# Antibody design against a glyoxalase/fosfomycin resistance/dioxygenase domain-containing protein

Target, from Eubacteriales: MEFMIQLYVSNAEEAIALYKEAFDAELKCIDYTPERTVLHSEIEAYGQKIAIATAEDTPVTGTVFQIDVKMKKEEDVRRAYEILKEDSVVNVPLGPCFFSPCMVDFVDKFKVRWCLFVI

Starting antibody Fv, numbered sequentially along each chain: VH: EVQLVESGGGLVQPGGSLRLSCAASGFTFSRYFMHWVRQAPGKGLEWVAYILVADGYAYYADSVKGRFTISADTSKNTAYLQMNSLRAEDTAVYYCARRPLRLKYRGLDYWGQGTLVTVSS VL: DIQMTQSPSSLSASVGDRVTITCRASQSIDNDLAWYQQKPGKAPKLLIYSASSLQSGVPSRFSGSRSGTDFTLTISSLQPEDFATYYCQQGDSNPWTFGQGTKVEIK

Backbone model:
């Protein structure tokens, strides 16, 4: 059994491009609706996949869920956040916290909540 | 056209200071790391420092930590290396080089021509 | 600090030869290895990044490979313009470190 996160976002092609850059991911597959929205796609980074599709309604950030990304080096957190931060809303600013010397918690422009950190 | 042009090298006495400049053009400066790498005459390459231009995060080699400061001025598209308490073993050609923000890109894709620093009595 | 040990220190080869240069890391560095070419009086030029990815504009006769902590730069058919010193470099851990270099001479 394997889990995979499915993201529904307002502009899936833009989100795919942004996350490929931020996480150095590879697009593994993409399927379109007749209206040329993204029915299904998968990106892969470091052997792990995330699925991305076009949302039918306006996406909202819920209170139950976030994606935690454990990264190797502090520079990786900082560079990924630099790529993702435009039009974001910060919950916990980039810096040290009780479990990490460098962490940032934020909601990106597609309403996806991330926590990028190192141990 | 990408260009990196180092300047500020010269002859300096031990204990002295110099500031090197790396003028960048032809790319979005804030979307890169900038590195300094030096090469002593007839020797190999030695990494000195880098800076993430956009947020100012920097890291230094142990041999220069506390004496050298890397910085960047995005309004001038210029990286700097402030070198204090210079020693004879700091004599080298100093190169600036850039690195893309891409996570897997752990290489320096463009280098300047270098500037010579000579530390001698 | 991670030590990068290159071998050989120098070699001589003829035009058309297959040349291999080896770089060993003192610990795991994943694929965070680059290869550079430096000609006398010039800055280094990036050839390979991420162990095996060919930099744009670099001829396809250059290739990189990895086996554990051992990395290899291969020139499949040596050309006269490939006379240079070659360096490996790890960027997995700070500080970044370079190998000592391998001088390639054309017979």
């Amino acid at each position: 059994m394997e889990f995979m996160i499915q993201l529904y976002v307002s502009n899936a092609e833009e989100a795919i491009a942004l996350y490929k850059e931020a996480f150095d991911a590879e697009l593994k597959c993409i399927d379109y609706t007749p209206e040329r929205t993204v029915l299904h796609s998968e990106i892969e980074a470091y052997g792990q996949k995330i699925a991305i599709a076009t949302a039918e309604d306006t996406p909202v950030t819920g209170t139950v869920f976030q994606i935690d990304v454990k990264m190797k080096k502090e520079e990786d957190v900082r560079r990924a956040y630099e790529i993702l931060k435009e039009d974001s809303v910060v919950n916990v600013p980039l810096g040290p916290c009780f479990f990490s010397p460098c962490m940032v918690d934020f909601v990106d422009k597609f309403k996806v909540r991330w926590c990028l950190f190192v141990i | 056209e990408v260009q990196l042009v180092e300047s500020g090298g010269g002859l300096v006495q031990p204990g002295g200071s110099l500031r090197l400049s790396c003028a960048a053009s032809g790319f979005t400066f804030s979307r890169y790391f900038m590195h300094w790498v030096r090469q002593a005459p007839g020797k190999g390459l030695e990494w000195v420092a880098y800076i993430l231009v956009a947020d100012g995060y920097a890291y230094y080699a142990d041999s220069v930590k506390g004496r050298f400061t890397i910085s960047a001025d995005t309004s001038k598209n210029t990286a700097y290396l402030q070198m204090n308490s210079l020693r004879a073993e700091d004599t080298a050609v100093y190169y600036c080089a850039r690195r893309p923000l891409r996570l897997k890109y752990r290489g320096l894709d463009y280098w300047g021509q270098g500037t010579l620093v000579t530390v001698s009595s | 600090d991670i030590q990068m040990t290159q071998s050989p220190s120098s070699l001589s080869a003829s035009v058309g030869d297959r040349v291999t240069i080896t770089c060993r890391a003192s610990q795991s560095i994943d694929n965070d290895l680059a290869w550079y070419q430096q000609k006398p009086g010039k800055a280094p030029k990036l050839l390979i990044y991420s162990a095996s990815s060919l930099q744009s504009g670099v001829p396809s006769r250059f290739s990189g490979s990895r086996s554990g902590t051992d990395f290899t730069l291969t020139i499949s058919s040596l050309q006269p313009e490939d006379f240079a010193t070659y360096y490996c470099q790890q960027g997995d851990s700070n500080p970044w470190t370079f190998g000592q270099g391998t001088k390639v001479e054309i017979k």

Every structure and outcome here is a computed prediction, and none has been tested in the laboratory.

## CDR-L3 and the target's lysine pair

Light-chain Asp92 forms a salt bridge with target Lys72 and a backbone hydrogen bond with target Lys73. How would you categorise Asp92→Leu: predicted to be affinity-enhancing, affinity-reducing or affinity-neutral?

Result: Affinity-reducing, as modelled. The mutant cannot be placed reliably on the target, so its contacts are unknown. Leucine has no charge to offer Lys72, which may explain the loss. The starting design remains the template, the best design so far, on which the next mutant is built.

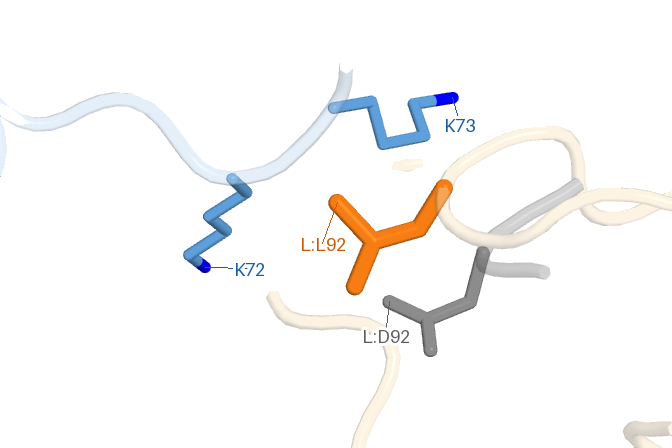
Light-chain Asp92→Leu beside target Lys72 and Lys73, with the old side chain in gray, the new one in orange and target residues in blue. These views use one predicted model apiece and draw its polar contacts as dashes; the discussion ignores those that don't recur across predictions.

Light-chain Trp96 only grazes target Lys73. Is a gain, a loss or no change predicted from Trp96→Arg?

Result: A predicted gain, and this mutant becomes the template. Arg96 sits near the like charge of Lys73, so its own contacts do not explain the improvement. In the heavy chain, Arg102 now rests against target Glu21 and gives up its salt bridge to target Asp24. Heavy-chain Arg31 loses its bridge to Glu21, and heavy-chain Leu103 leaves target Tyr46.

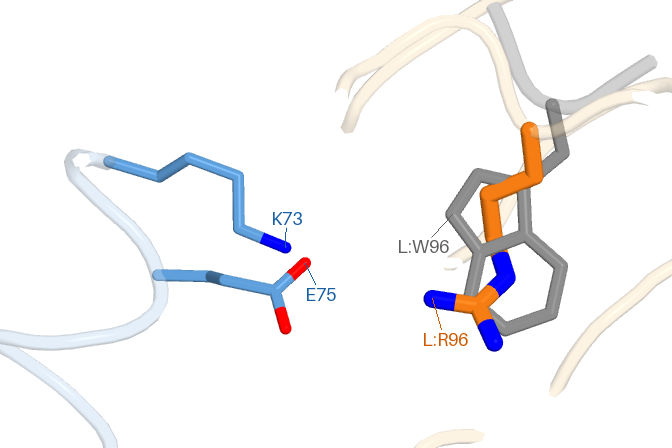
Light-chain Trp96→Arg with target Lys73 and Glu75.

## The heavy-chain loops along the target's charged helix

Heavy-chain Leu103, in CDR-H3, lies against target Asp24 and Arg79. What is the predicted verdict on Leu103→Asp?

Result: Beneficial in the prediction, and the replacement is carried forward. Asp103 itself only brushes Arg79, but its neighbours gain contacts: heavy-chain Arg102 meets target Ile83, and heavy-chain Lys104 packs against Asp24 and forms a salt bridge with it. The benefit may come from the loop settling differently once a hydrophobic side chain is removed from between charged residues.

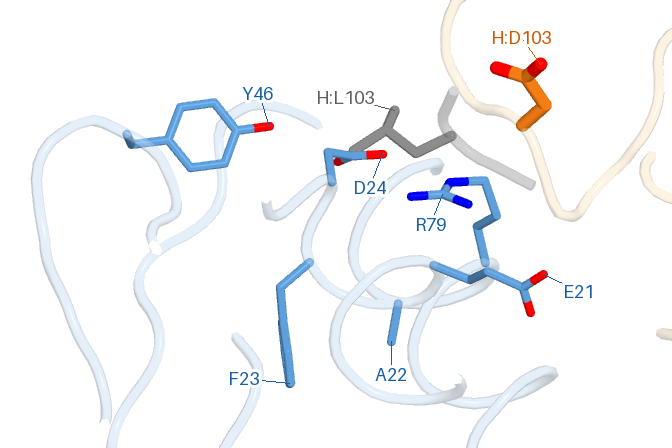
Heavy-chain Leu103→Asp with target residues including Glu21, Asp24, Tyr46 and Arg79.

Heavy-chain Asp55, in CDR-H2, makes a salt bridge with target Arg78. What happens to predicted binding if we go with Asp55→Gly?

Result: Modelled binding gets much weaker. Gly55 makes only faint contact with target Glu82, and heavy-chain Lys104 loses its bridge to target Asp24. The likely cost is the missing charge partner for Arg78, although glycine may also loosen the loop. The template keeps Asp55.

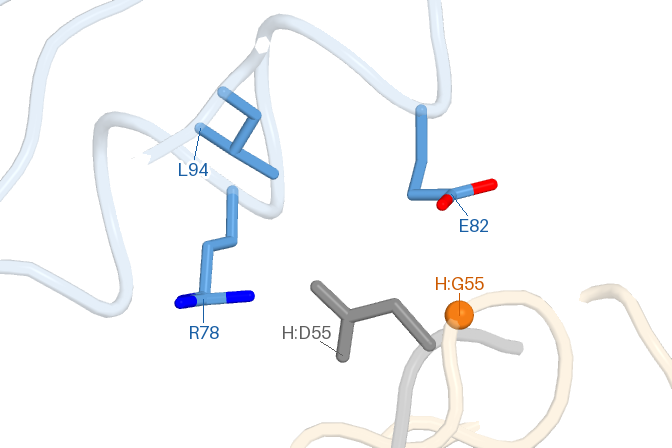
Heavy-chain Asp55→Gly with target Arg78, Glu82 and Leu94.

Heavy-chain Arg99, in CDR-H3, pairs with target Glu75 in a salt bridge. Is predicted binding enhanced in the Arg99→Tyr mutant?

Result: No, it is predicted to diminish, so Arg99 stays. Tyr99 finds no lasting contact with the target. Light-chain Arg96 picks up a salt bridge to Glu75, while light-chain Gly91 loses its backbone hydrogen bond to target Lys73. The substitute bridge apparently does not make up for what is lost.

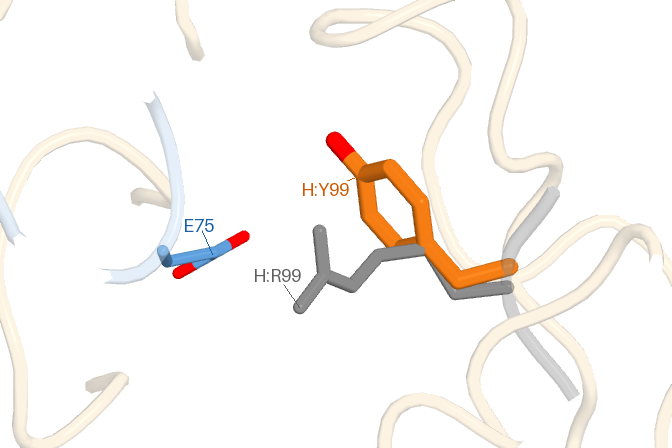
Heavy-chain Arg99→Tyr with target Glu75.

The ring of heavy-chain Tyr57, in CDR-H2, lies across target Glu74, Glu75 and Arg78. Would you expect Tyr57→Glu to be affinity-enhancing, affinity-reducing or affinity-neutral?

Result: Strongly affinity-reducing in the prediction, and the template is unchanged. Glu57 still touches Arg78 and even forms a salt bridge with it, but it no longer packs against the two glutamates and brings a negative charge close to Glu74. This patch of mixed charge seems better served by a broad, neutral ring.

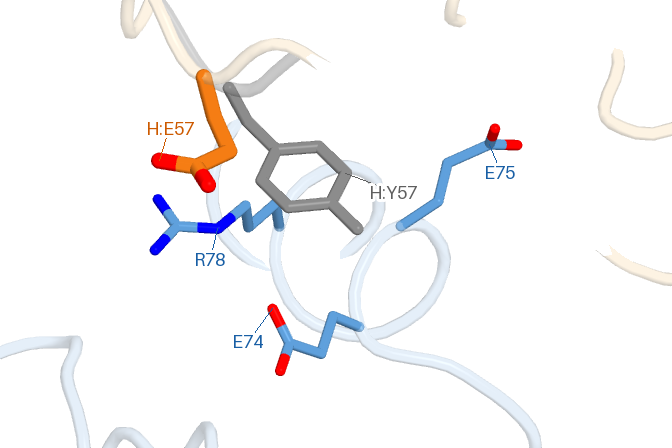
Heavy-chain Tyr57→Glu with target Glu74, Glu75 and Arg78.

Heavy-chain Tyr50, in CDR-H2, presses against target Glu75 and hydrogen-bonds to it, while heavy-chain Tyr105, in CDR-H3, skims target Asp24 and Tyr46. Gain, loss or no change in predicted binding from Tyr50→Arg + Tyr105→Ser?

Result: A large predicted loss, and neither replacement is kept. No dependable binding arrangement emerges. Arginine might look like a natural partner for Glu75, but it may be unable to reproduce the tyrosine's fit. Because the two replacements come together, neither can be blamed alone.

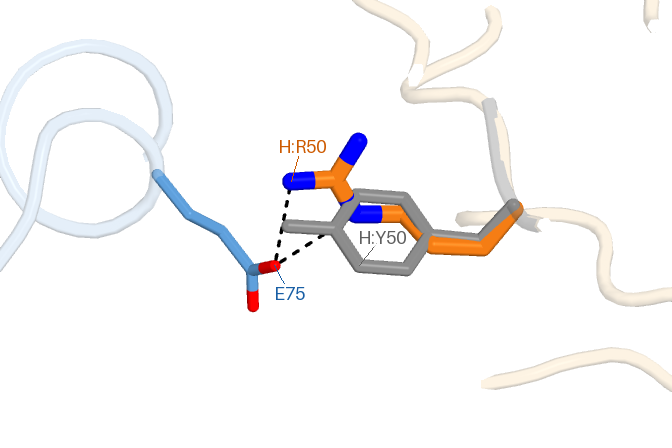
Heavy-chain Tyr50→Arg with target Glu75.

Heavy-chain Leu101, in CDR-H3, makes a backbone hydrogen bond to target Arg79 and nestles against target Arg79, Glu82 and Ile83. With heavy-chain Tyr50 holding target Glu75 as before, what is the predicted verdict on Tyr50→Lys + Leu101→Val?

Result: Highly detrimental, as computed, so the template stands. The modelled complex is again too uncertain to show contacts. Both mutants with a positive residue at heavy-chain position 50 fare badly, which suggests that charge cannot stand in for the ring. Neither isolates that replacement, however, and the shorter valine could also cost packing.

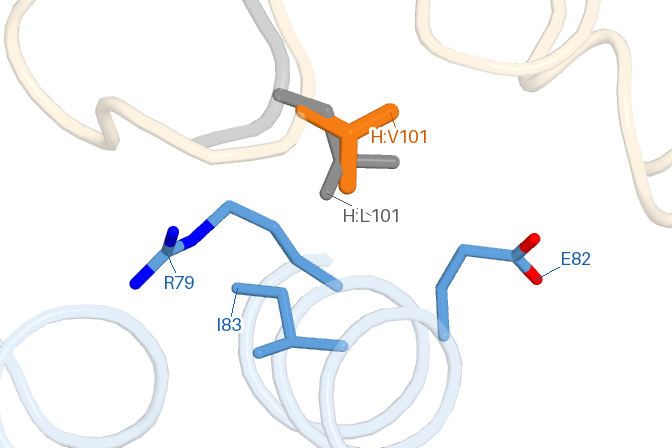
Heavy-chain Leu101→Val with target Arg79, Glu82 and Ile83.

Heavy-chain Phe33, in CDR-H1, rests on target Glu75 and Arg79. What happens to modelled binding with Phe33→Arg?

Result: It is predicted to become far weaker, and Phe33 is retained. The antibody has no reliable placement on the target. A plausible reading is that phenylalanine can cover an acidic and a basic side chain at once, whereas arginine gives up the ring and risks repelling Arg79.

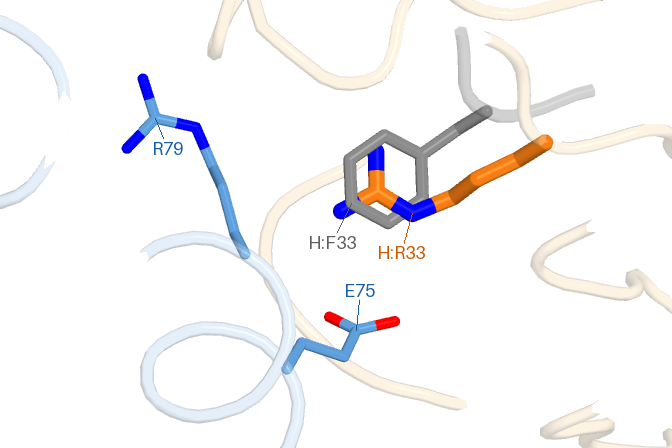
Heavy-chain Phe33→Arg with target Glu75 and Arg79.

## CDR-H3 and CDR-L3 at the target's loops

Heavy-chain Tyr105 makes only glancing contact with target Asp24 and Tyr46. Is predicted binding enhanced by Tyr105→Phe?

Result: No, it is essentially unaltered in the prediction. Phe105 packs against Asp24 without a clear benefit, which suggests that the tyrosine hydroxyl contributes little here. The template keeps Tyr105.

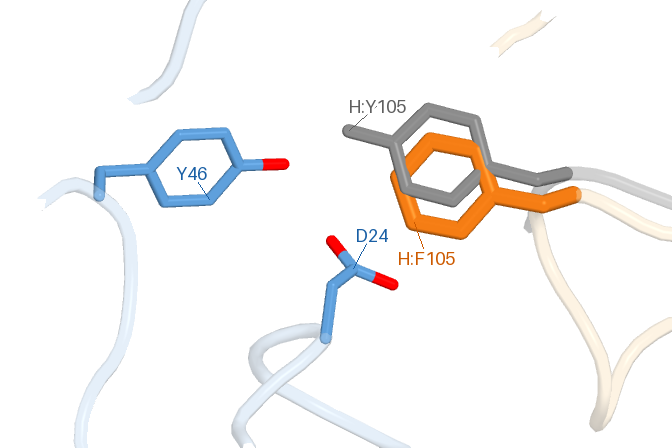
Heavy-chain Tyr105→Phe with target Asp24 and Tyr46.

Heavy-chain Lys104 forms salt bridges with target Asp24 and Asp76, hydrogen-bonds to target Tyr46, and lies along target Asp24 and Arg79. How would you categorise the predicted effect of Lys104→Gln: affinity-enhancing, affinity-reducing or affinity-neutral?

Result: Affinity-reducing, as modelled, and the replacement is dropped. Gln104 preserves the packing and adds a hydrogen bond to Arg79, but the salt bridges and the bond to Tyr46 disappear. A neutral amide is probably a poorer match than lysine for the two aspartates.

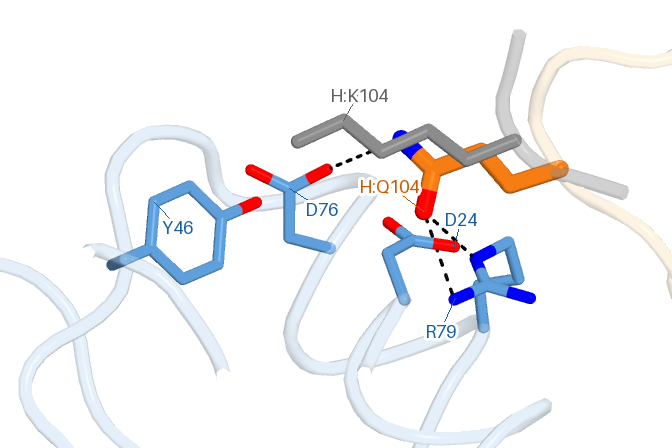
Heavy-chain Lys104→Gln with target Asp24, Tyr46, Asp76 and Arg79.

Light-chain Asp92 still has its salt bridge to target Lys72 and its backbone hydrogen bond to target Lys73. Do you expect a gain, a loss or no change from Asp92→Tyr?

Result: A predicted loss, so Asp92 stays. Tyr92 keeps the backbone bond, leans on Lys72 and hydrogen-bonds to it, but cannot form a salt bridge. With leucine and tyrosine both falling short, the negative charge appears to be what matters at this position.

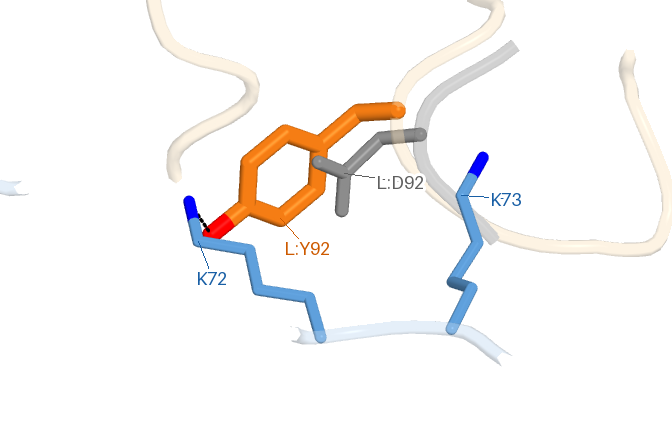
Light-chain Asp92→Tyr with target Lys72 and Lys73.

Heavy-chain Lys104 combines packing against target Asp24 and Arg79 with polar links to target Asp24, Tyr46 and Asp76. What is the computed verdict on Lys104→Ile?

Result: Severely detrimental in the prediction, and lysine remains. Ile104 retains the packing but makes none of the polar links. The drop is larger than with glutamine, perhaps because isoleucine puts a purely hydrophobic group among charged residues and cannot offer even a side-chain hydrogen bond.

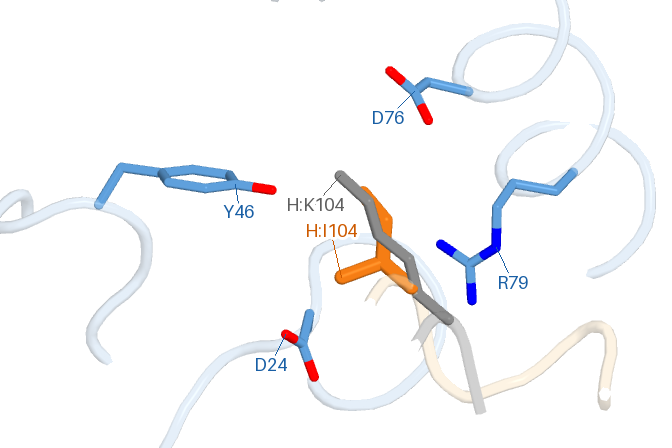
Heavy-chain Lys104→Ile with target Asp24, Tyr46, Asp76 and Arg79.

## Around target Glu82

Heavy-chain Ala54, in CDR-H2, touches target Glu82. Heavy-chain Leu101 packs against target Arg79, Glu82 and Ile83 and has a backbone hydrogen bond to Arg79. What happens to predicted binding if we go with Ala54→Glu + Leu101→Met?

Result: Computed binding gets weaker, and both replacements are set aside. Glu54 touches Glu82, bringing like charges together, while Met101 keeps only the Glu82 contact. Elsewhere, heavy-chain Lys104 loses its bridge to target Asp24, and light-chain Arg96 comes close to target Lys73. Either charge repulsion or the reduced contact at position 101 could be responsible.

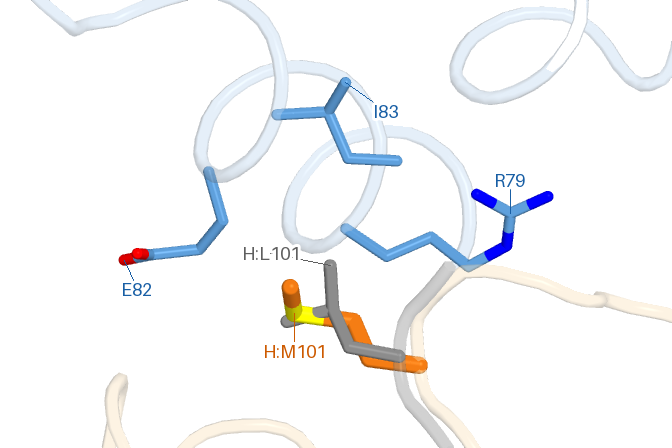
Heavy-chain Leu101→Met with target Arg79, Glu82 and Ile83.

Heavy-chain Leu52, in CDR-H2, sits against target Arg78, while light-chain Asp30, in CDR-L1, has no stable target contact in the template. Is predicted binding enhanced by heavy-chain Leu52→Met + light-chain Asp30→Glu?

Result: Yes, it is enhanced in the prediction, and both replacements enter the template. Met52 reaches target Glu82 as well as Arg78. Glu30 makes no persistent contact, and light-chain Arg96 moves near target Lys73. The wider reach of the flexible methionine is a plausible cause, but its effect cannot be separated from that of Glu30.

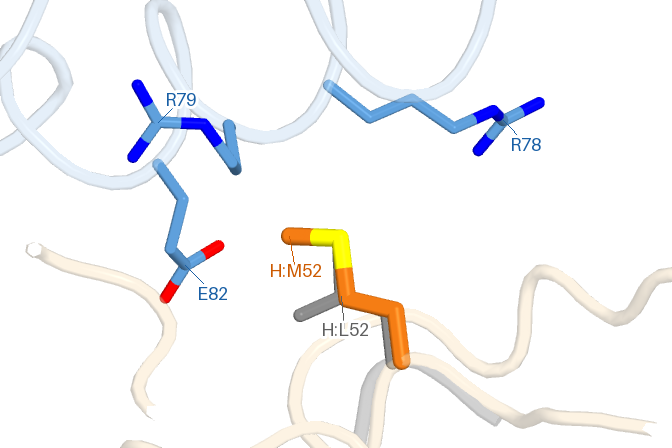
Heavy-chain Leu52→Met with target Arg78, Arg79 and Glu82.

## Around target Lys72 and Asp76

Light-chain Ser93, in CDR-L3, lightly brushes target Lys72 and Lys73. Is Ser93→Gly predicted to be affinity-enhancing, affinity-reducing or affinity-neutral?

Result: About affinity-neutral, as modelled. Gly93 has just a marginal contact with Lys73, and the serine side chain seems to add little to the interface. The template is left as it is.

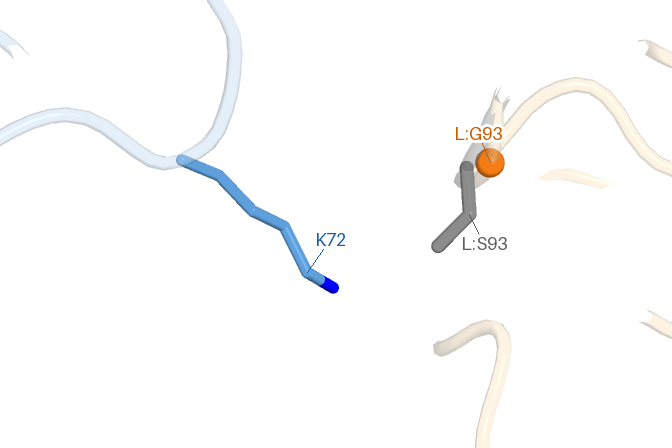
Light-chain Ser93→Gly with target Lys72.

In the current template, heavy-chain Lys104 lies against target Asp24 and Arg79 and forms a salt bridge with target Asp76. Gain, loss or no change in modelled binding from Lys104→Asp?

Result: A predicted loss, and Lys104 is kept. Asp104 holds the packing but loses the bridge and sits near target Asp24, Glu75 and Asp76, where repulsion is likely. Meanwhile, heavy-chain Tyr50 regains packing against Glu75, light-chain Glu30 meets target Tyr46, and light-chain Arg96 moves away from target Lys73. These shifts may soften the loss, since charge alone does not explain why isoleucine cost the earlier template more.

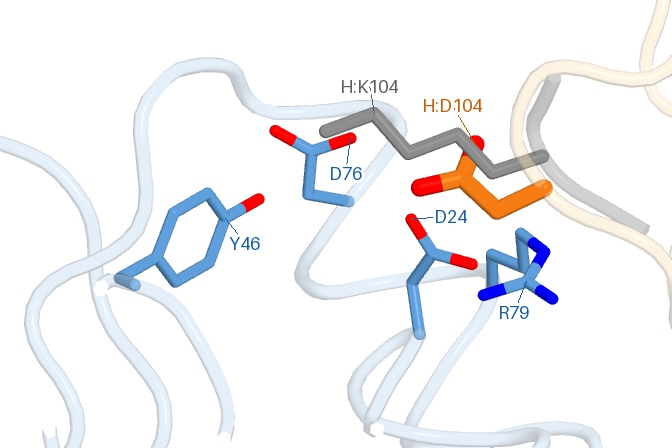
Heavy-chain Lys104→Asp with target Asp24, Tyr46, Asp76 and Arg79.

## The whole interface

The best design carries heavy-chain Leu52→Met + Leu103→Asp and light-chain Asp30→Glu + Trp96→Arg. It is predicted to bind far better than the starting antibody, and its interface is modelled with confidence.

Its sequence: VH: EVQLVESGGGLVQPGGSLRLSCAASGFTFSRYFMHWVRQAPGKGLEWVAYIMVADGYAYYADSVKGRFTISADTSKNTAYLQMNSLRAEDTAVYYCARRPLRDKYRGLDYWGQGTLVTVSS VL: DIQMTQSPSSLSASVGDRVTITCRASQSIENDLAWYQQKPGKAPKLLIYSASSLQSGVPSRFSGSRSGTDFTLTISSLQPEDFATYYCQQGDSNPRTFGQGTKVEIK

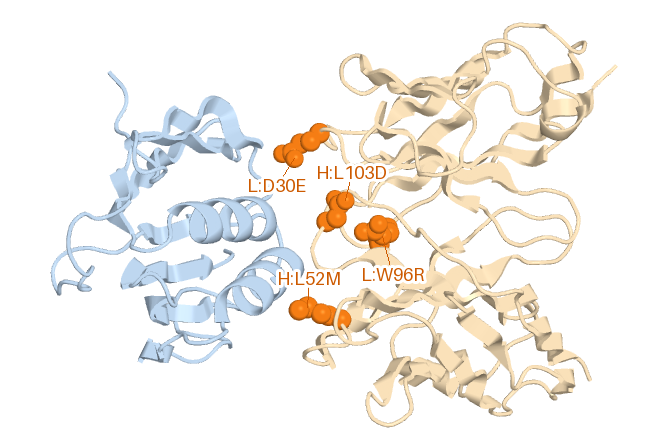
The whole final complex, with the target in pale blue, the antibody in pale orange and the side chains that differ from the start as orange spheres.

The predictions favor a binder that covers the target's helical stretch from Glu74 to Ile83 with uncharged side chains. On the heavy chain, this means aromatic rings at Phe33 and Tyr57. It probably also means Tyr50 for its hydrogen bond to target Glu75, and Met52 and Leu101 for packing, although these positions are varied only in paired replacements.

Around that surface, the predictions favor matched charges: heavy-chain Asp55 for target Arg78, heavy-chain Arg99 for target Glu75, heavy-chain Lys104 for target Asp76, and light-chain Asp92 for target Lys72. They also prefer aspartate to leucine at heavy-chain 103 and arginine to tryptophan at light-chain 96, possibly through indirect effects. Phenylalanine at heavy-chain 105 and glycine at light-chain 93 are tolerated.

The changes to avoid are trading the rings on the helix for charged residues, placing an acid beside the target's acids, and replacing any of those matched charges with a neutral side chain, even one that keeps the packing or adds a hydrogen bond.